Biochemist: The target is a MaoC family dehydratase from Chloroflexota.

Target sequence: MQDAAIDLGSWQITADGVREYLDAVGDTSPVYLETRTPPPLMLTARVVGLLLERLSLPDGAIHSLQDVETVNAPPIGGEVSATARLEPARERVGMRFLTVHYSVADANRGCPLQRGKTTVLLPAAADGGDGSADDSR

Starting minibinder: MARDRYRFIFTNEPGAVTVRVSLNGRLVLTVRIPGADDPRRLTRELLVRQLDSVAGSVQRLLRRFR

Predicted complex (target, then binder):
Amino acid sequence: MQDAAIDLGSWQITADGVREYLDAVGDTSPVYLETRTPPPLMLTARVVGLLLERLSLPDGAIHSLQDVETVNAPPIGGEVSATARLEPARERVGMRFLTVHYSVADANRGCPLQRGKTTVLLPAAADGGDGSADDSR
Amino acid sequence: MARDRYRFIFTNEPGAVTVRVSLNGRLVLTVRIPGADDPRRLTRELLVRQLDSVAGSVQRLLRRFR
Repeated sequence: MQDAAIDLGSWQITADGVREYLDAVGDTSPVYLETRTPPPLMLTARVVGLLLERLSLPDGAIHSLQDVETVNAPPIGGEVSATARLEPARERVGMRFLTVHYSVADANRGCPLQRGKTTVLLPAAADGGDGSADDSR
Repeated sequence: MARDRYRFIFTNEPGAVTVRVSLNGRLVLTVRIPGADDPRRLTRELLVRQLDSVAGSVQRLLRRFR
């Protein structure tokens, strides 16, 4: 299957957003606000959240691998945009998995900031679902 | 700015997820996170919690190397 491009939109990097992220991850360092540079994995967290909003994953899907390549950093106050490309689901060694490749770019400068890959293991096709739901307590 | 490559490998066990984080091919962190009762379930909130928990540890670790 060809391009399954997903537009994840754009957003502004704000000091309040960085404070909120640092609070959520329990990082008390002042270095990011002092240097006006967001933590790199803040971008990753936002992208993964957006992917989960866009994708309708079946119950029992498991996050198995996350790759992140940092290329550059946006300034706090800057704007970034993200896109993703969905690979067709694959089977390997009797397991089904879904891979999504994403990229984040500086909306103002056009340069790449981050690339990554999210891999999710999917539950076995067809027969397994209903009994598990009844047994889940 | 130098390129850094992270790899997070999640190993799901009953009641927990172990996350191994490599930076540029070198294992730098292993974290065990209590998970949902059914490790086969993925929810948006659980995934975000797992990434946020690991991200904080990684960010703190990387600052010490720089």

Structural biologist: All the structures here are modelled, and the effects on binding are estimates that no experiment has tested.

Biochemist: What is your verdict on the binder change L51→K: a help, a hindrance, or neither?

Structural biologist: Neither, by the prediction. L51, in the binder's helix, rests against target V48 and H63. Lysine instead hydrogen-bonds to the backbone of target G26, and the binder shifts, losing the salt bridge from its R44 to target E53. The gain may offset the losses. The starting design remains the current lead.

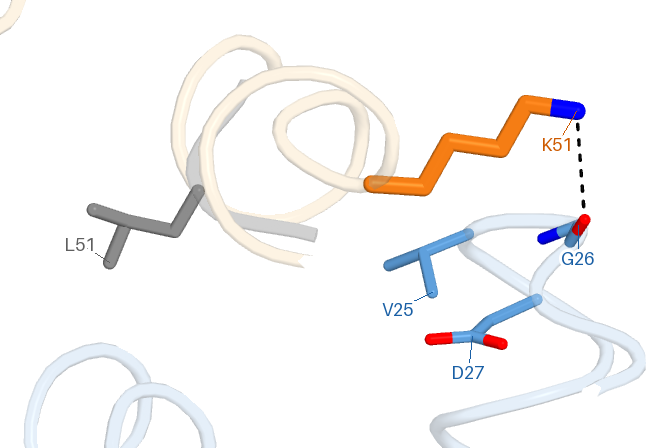
L51→K near target V25, G26 and D27, with the old binder laid onto the new pose, the old side chain gray, the new one orange and target residues blue. Only one of the repeated predictions is pictured each time, with dashes for its possible hydrogen bonds; the discussion ignores those that don't recur across predictions.

Biochemist: Does L42→W favour binding or disfavour it?

Structural biologist: Neither, the models suggest. This binder loop residue lies against target A61 and makes a backbone hydrogen bond with it. Tryptophan spreads onto target I62 and H63 but gives up that bond, so the extra bulk brings no apparent net benefit. Leucine stays.

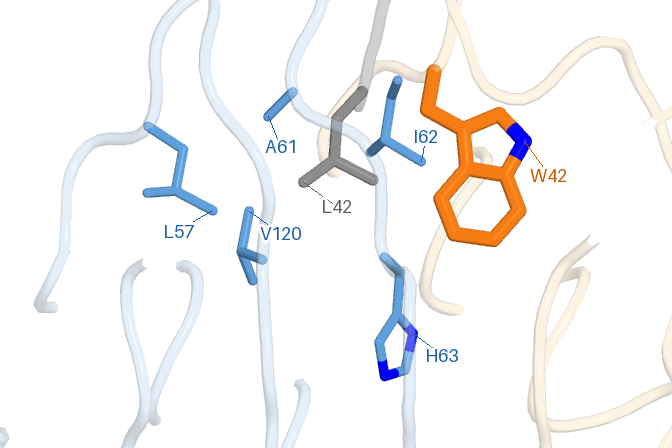
L42→W with target L57, A61, I62, H63 and V120.

Biochemist: Suppose R3→Y and R63→E go in together. What happens to binding?

Structural biologist: It is predicted to decrease, and the binder sits differently. Near the binder's N terminus, tyrosine lies along target T70, V71 and N72 but cannot keep R3's salt bridge to target E69. In the helix, R63 pairs with target D27 and hydrogen-bonds to target S29 and Y32. Glutamate finds no lasting partner, plausibly because D27 repels it. Either change could be responsible, and neither is kept.

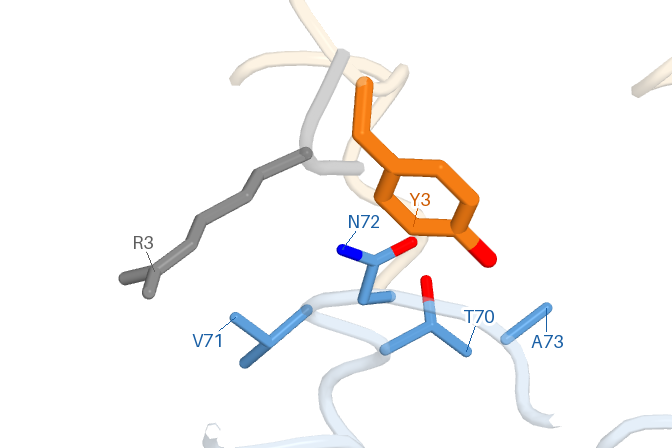
R3→Y with target T70, V71, N72 and A73, the old binder laid onto the new pose.

Biochemist: True or false: relative to the current lead, F8→V with Q59→A would favour binding.

Structural biologist: False; predicted binding is far worse. F8 sits on the binder strand that pairs with the target's strand, bonding to the backbone of target Q66 and packing against target L41. Q59, in the helix, touches target P39. Smaller side chains probably leave gaps, but the models cannot place this mutant reliably, and I can't separate the changes.

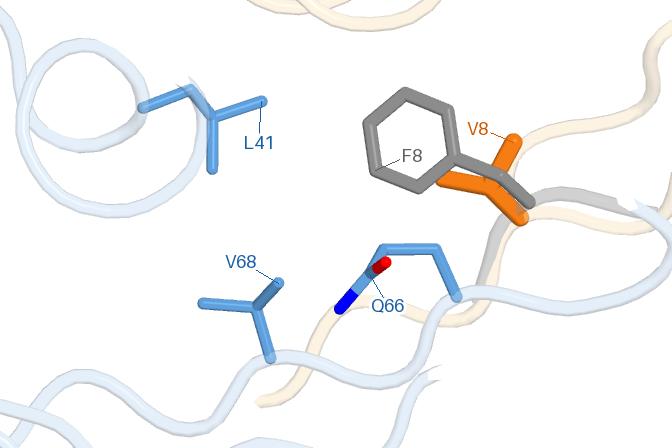
F8→V with target L41, Q66 and V68.

Biochemist: Is R44→E a help or a hindrance?

Structural biologist: A hindrance, as modelled. R44, early in the binder's helix, leans on target L52 and forms a salt bridge with target E53. Glutamate holds on to neither, the pose shifts, and binder L47 leaves target L52 and H63. Putting a negative charge near E53 is a likely cause. Arginine stays.

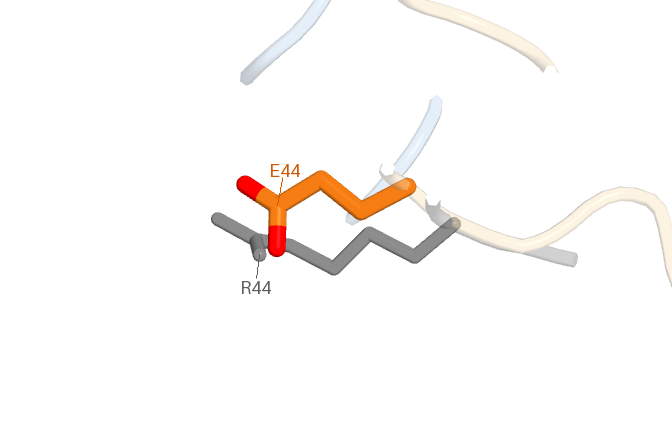
R44→E, the old binder laid onto the new pose, with no target residue close enough to draw.

Biochemist: Which way does D52→G move binding?

Structural biologist: Neither way, it seems from the models. The binder's helical D52 rests on target V25, which glycine only grazes. Meanwhile binder L51 reaches target T44, and binder R60 bonds to the backbone of target V25. I infer that the aspartate adds little beside that nonpolar side chain. The current lead stands.

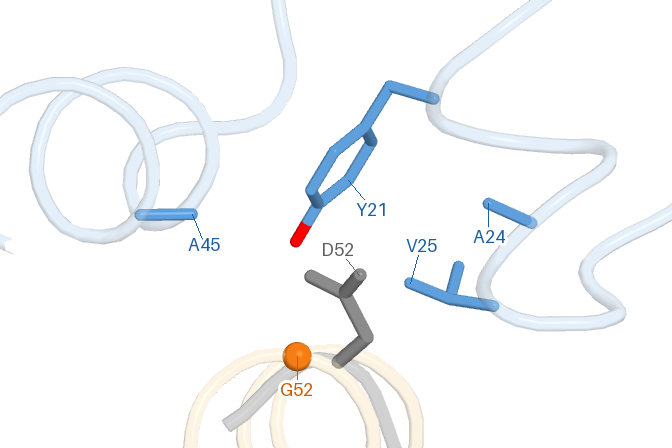
D52→G with target Y21, A24, V25 and A45.

Biochemist: What happens with A2→H and F8→D?

Structural biologist: Predicted binding falls sharply, with no trustworthy pose to inspect. Binder A2, in the terminal loop, only brushes target T70. I suspect position 8 more, since a charge replaces the ring against target L41, though this pair doesn't isolate it. Both are dropped.

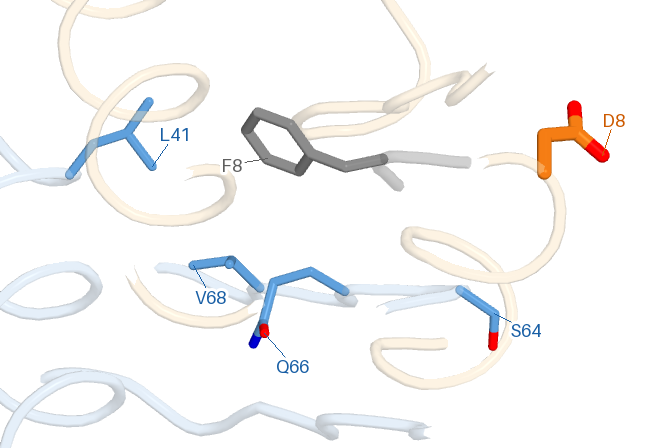
F8→D with target L41, S64, Q66 and V68, the mutant laid onto the earlier design's pose.

Biochemist: True or false: R7→W with R63→I would improve on the current lead.

Structural biologist: False; the pair is expected to weaken binding. On the binder's strand, R7 covers target L65 and forms a salt bridge with target D67, whereas tryptophan merely rests on D67. Isoleucine at 63 touches target V31 and Y32 but loses the arginine's hydrogen bonds and its pairing with target D27. Binder R5 takes over the bridge to D67, apparently without making up the difference. Both arginines stay.

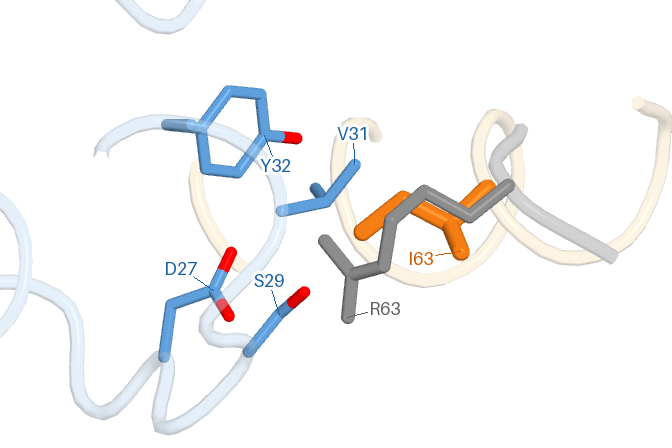
R63→I with target D27, S29, V31 and Y32.

Biochemist: And your verdict on D52→V?

Structural biologist: A help, the prediction says. Where aspartate touches target V25, valine packs against both A24 and V25. Binder L47 also moves from target H63 to A61, and binder L42 gains a backbone bond with target G60. Since glycine makes no real difference, the benefit probably comes from covering a nonpolar patch, beyond simply removing the charge. This mutant becomes the current lead.

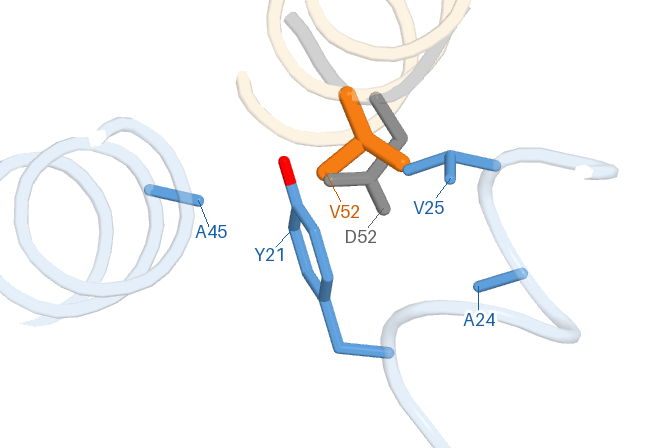
D52→V with target Y21, A24, V25 and A45.

Biochemist: Does M1→V favour binding?

Structural biologist: The models show no real effect. In the current lead, the binder's first residue lies against target N72, and valine does the same. Binder R5 gains a salt bridge to target E69 without evident benefit. This end of the chain may be undemanding, and methionine stays.

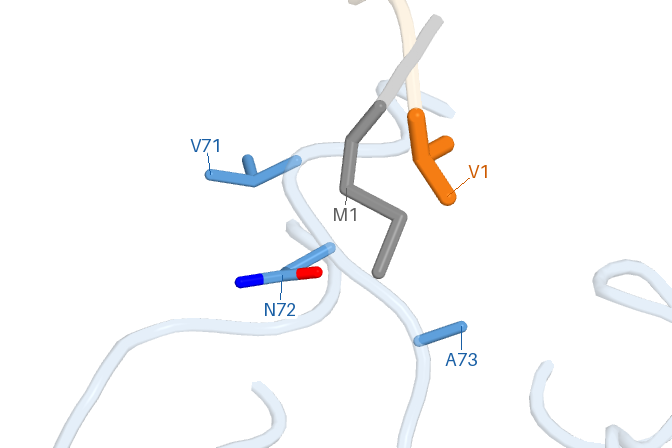
M1→V with target V71, N72 and A73.

Biochemist: If D4→P and F10→V are introduced, what does binding do?

Structural biologist: It drops steeply in the prediction, and the pose is too uncertain to read. Both sit on the binder's pairing strand. D4 makes backbone hydrogen bonds with target T70, and proline lacks the amide hydrogen that strand pairing uses. F10 bonds to the backbone of target S64 and covers target H63, which valine may be too short to do. Either could explain it, and neither carries forward.

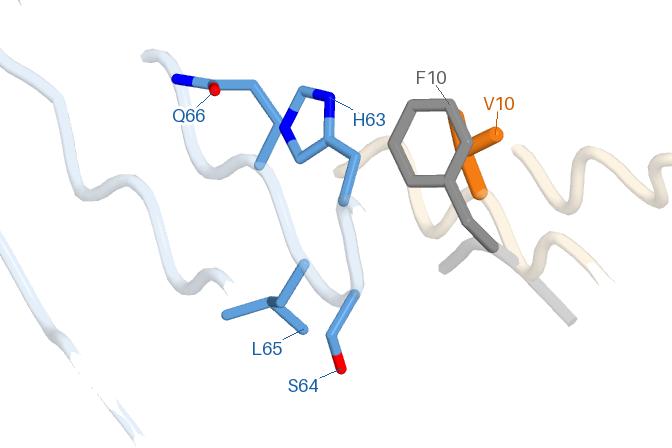
F10→V with target H63, S64, L65 and Q66, the mutant laid onto the earlier design's pose.

Biochemist: True or false: R7→T with F8→R would favour binding.

Structural biologist: False; computed binding is much poorer, again without a dependable pose. Threonine cannot replace R7's salt bridge to target D67, and arginine puts a charge where F8 meets target L41. Every mutant lacking F8 fares very badly, which suggests the ring matters, although each carries a second change. The current lead is unchanged.

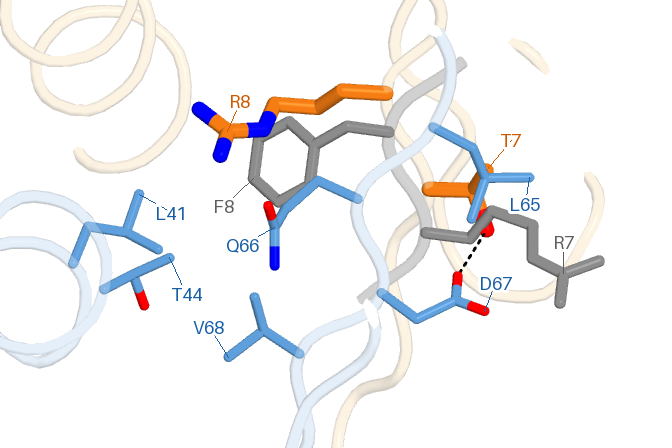
R7→T and F8→R with target L41, T44, L65, Q66, D67 and V68.

Biochemist: Would you call Q59→E a help, a hindrance, or neither?

Structural biologist: A predicted help. In the current lead, the helix's Q59 hydrogen-bonds to target Y21 and D27 and packs against target Y21 and P39. Glutamate lets go of D27, keeps the rest, settles against target P40 and L41, and hydrogen-bonds to L41's backbone. A carboxylate is a good acceptor for a tyrosine hydroxyl and a backbone amide, which may explain the gain. Binder Y6 also takes over from F8 against target L41. This is now the current lead.

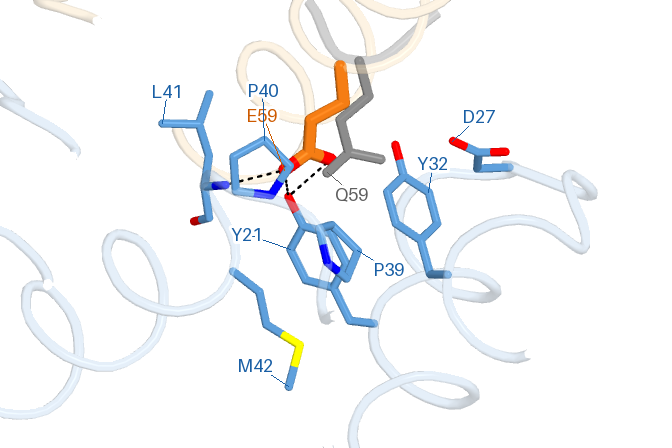
Q59→E with target Y21, D27, Y32, P39, P40, L41 and M42.

Biochemist: Do R44→L and R63→P together favour binding or disfavour it?

Structural biologist: They strongly disfavour it in the models. Leucine keeps R44's contact with target L52 but not the hydrogen bond it now makes to the backbone of target L57. Proline at 63 abandons target D27, S29 and Y32, and may distort the binder's helix. Binder E59 also loses its bond to target Y21. Both ends of the helix change, so I can't apportion the blame. Neither is kept.

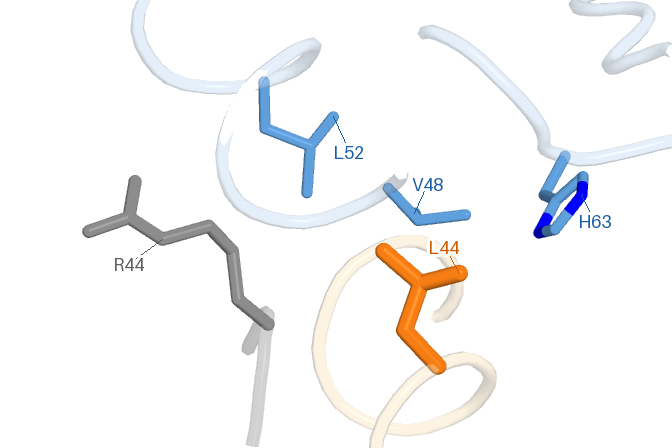
R44→L with target V48, L52 and H63, the old binder laid onto the new pose.

Biochemist: What becomes of binding with R41→E and L51→F?

Structural biologist: It is predicted to increase. Binder loop position 41 has no persistent target contact with either side chain. At 51, leucine touches target T44, V48 and H63, while phenylalanine trades V48 for A45 and Q66, spanning the target's helix and strand. Binder F8 returns to target L41. The ring's fit is the likelier cause, but a longer-range effect of the charge reversal can't be excluded. Both changes enter the current lead.

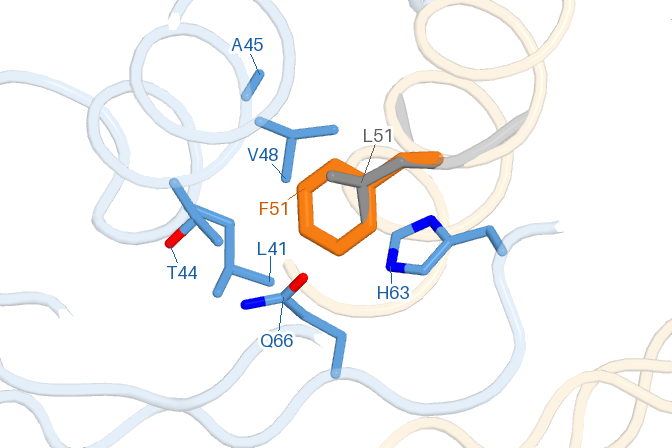
L51→F with target L41, T44, A45, V48, H63 and Q66.

Biochemist: True or false: F51→W would favour binding over the current lead.

Structural biologist: False; it is predicted to disfavour it. Tryptophan keeps target T44, A45 and Q66 and adds packing and a hydrogen bond at target L41, but leaves target H63. Binder F8 loses L41, and the binder loop at P39 and L42 parts from target G60. The larger ring seems to displace neighbouring contacts, so phenylalanine stays.

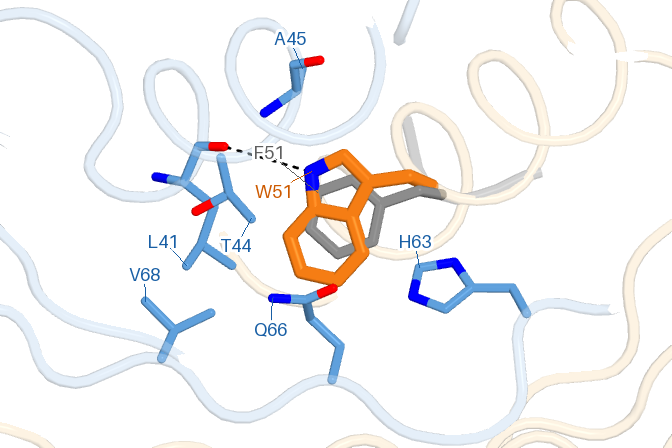
F51→W with target L41, T44, A45, H63, Q66 and V68.

Biochemist: Which design comes out best overall?

Structural biologist: The one carrying R41→E, L51→F, D52→V and Q59→E. It is predicted to bind far better than the start, with a confidently modelled interface.

Final sequence: MARDRYRFIFTNEPGAVTVRVSLNGRLVLTVRIPGADDPRELTRELLVRQFVSVAGSVERLLRRFR

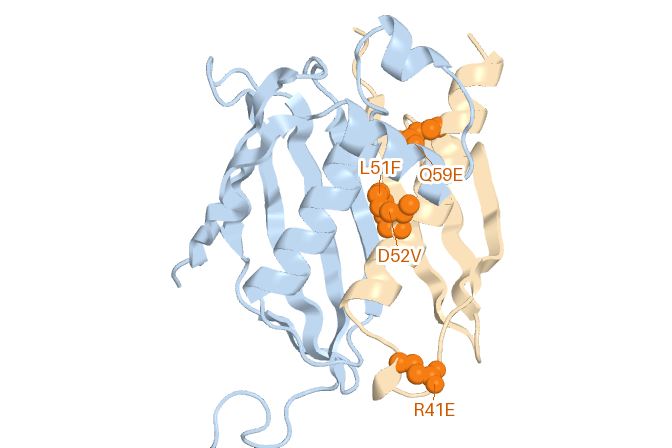
The whole final complex, with the target pale blue, the binder pale orange and side chains that differ from the start as orange spheres.

Biochemist: So what does this target want from a binder?

Structural biologist: The predictions favour a strand paired along target S64 to T70 through the backbone of binder positions 4, 6, 8 and 10. They favour aromatic rings at 8 and 10 and an arginine at 7 facing target D67, though that evidence comes from paired changes.

On the binder's helix, they favour phenylalanine at 51 between target T44, A45, H63 and Q66, and a small nonpolar residue at 52 near target A24 and V25, although that contact is not steady in the final model. Glutamate suits 59, accepting hydrogen bonds from target Y21 and the backbone of L41. Arginines suit 44 and 63, near target E53 and D27.

The models argue against acidic residues in place of those arginines and against tryptophan at 51. Less certainly, they discourage small or charged residues at 8 and proline in the pairing strand or the helix.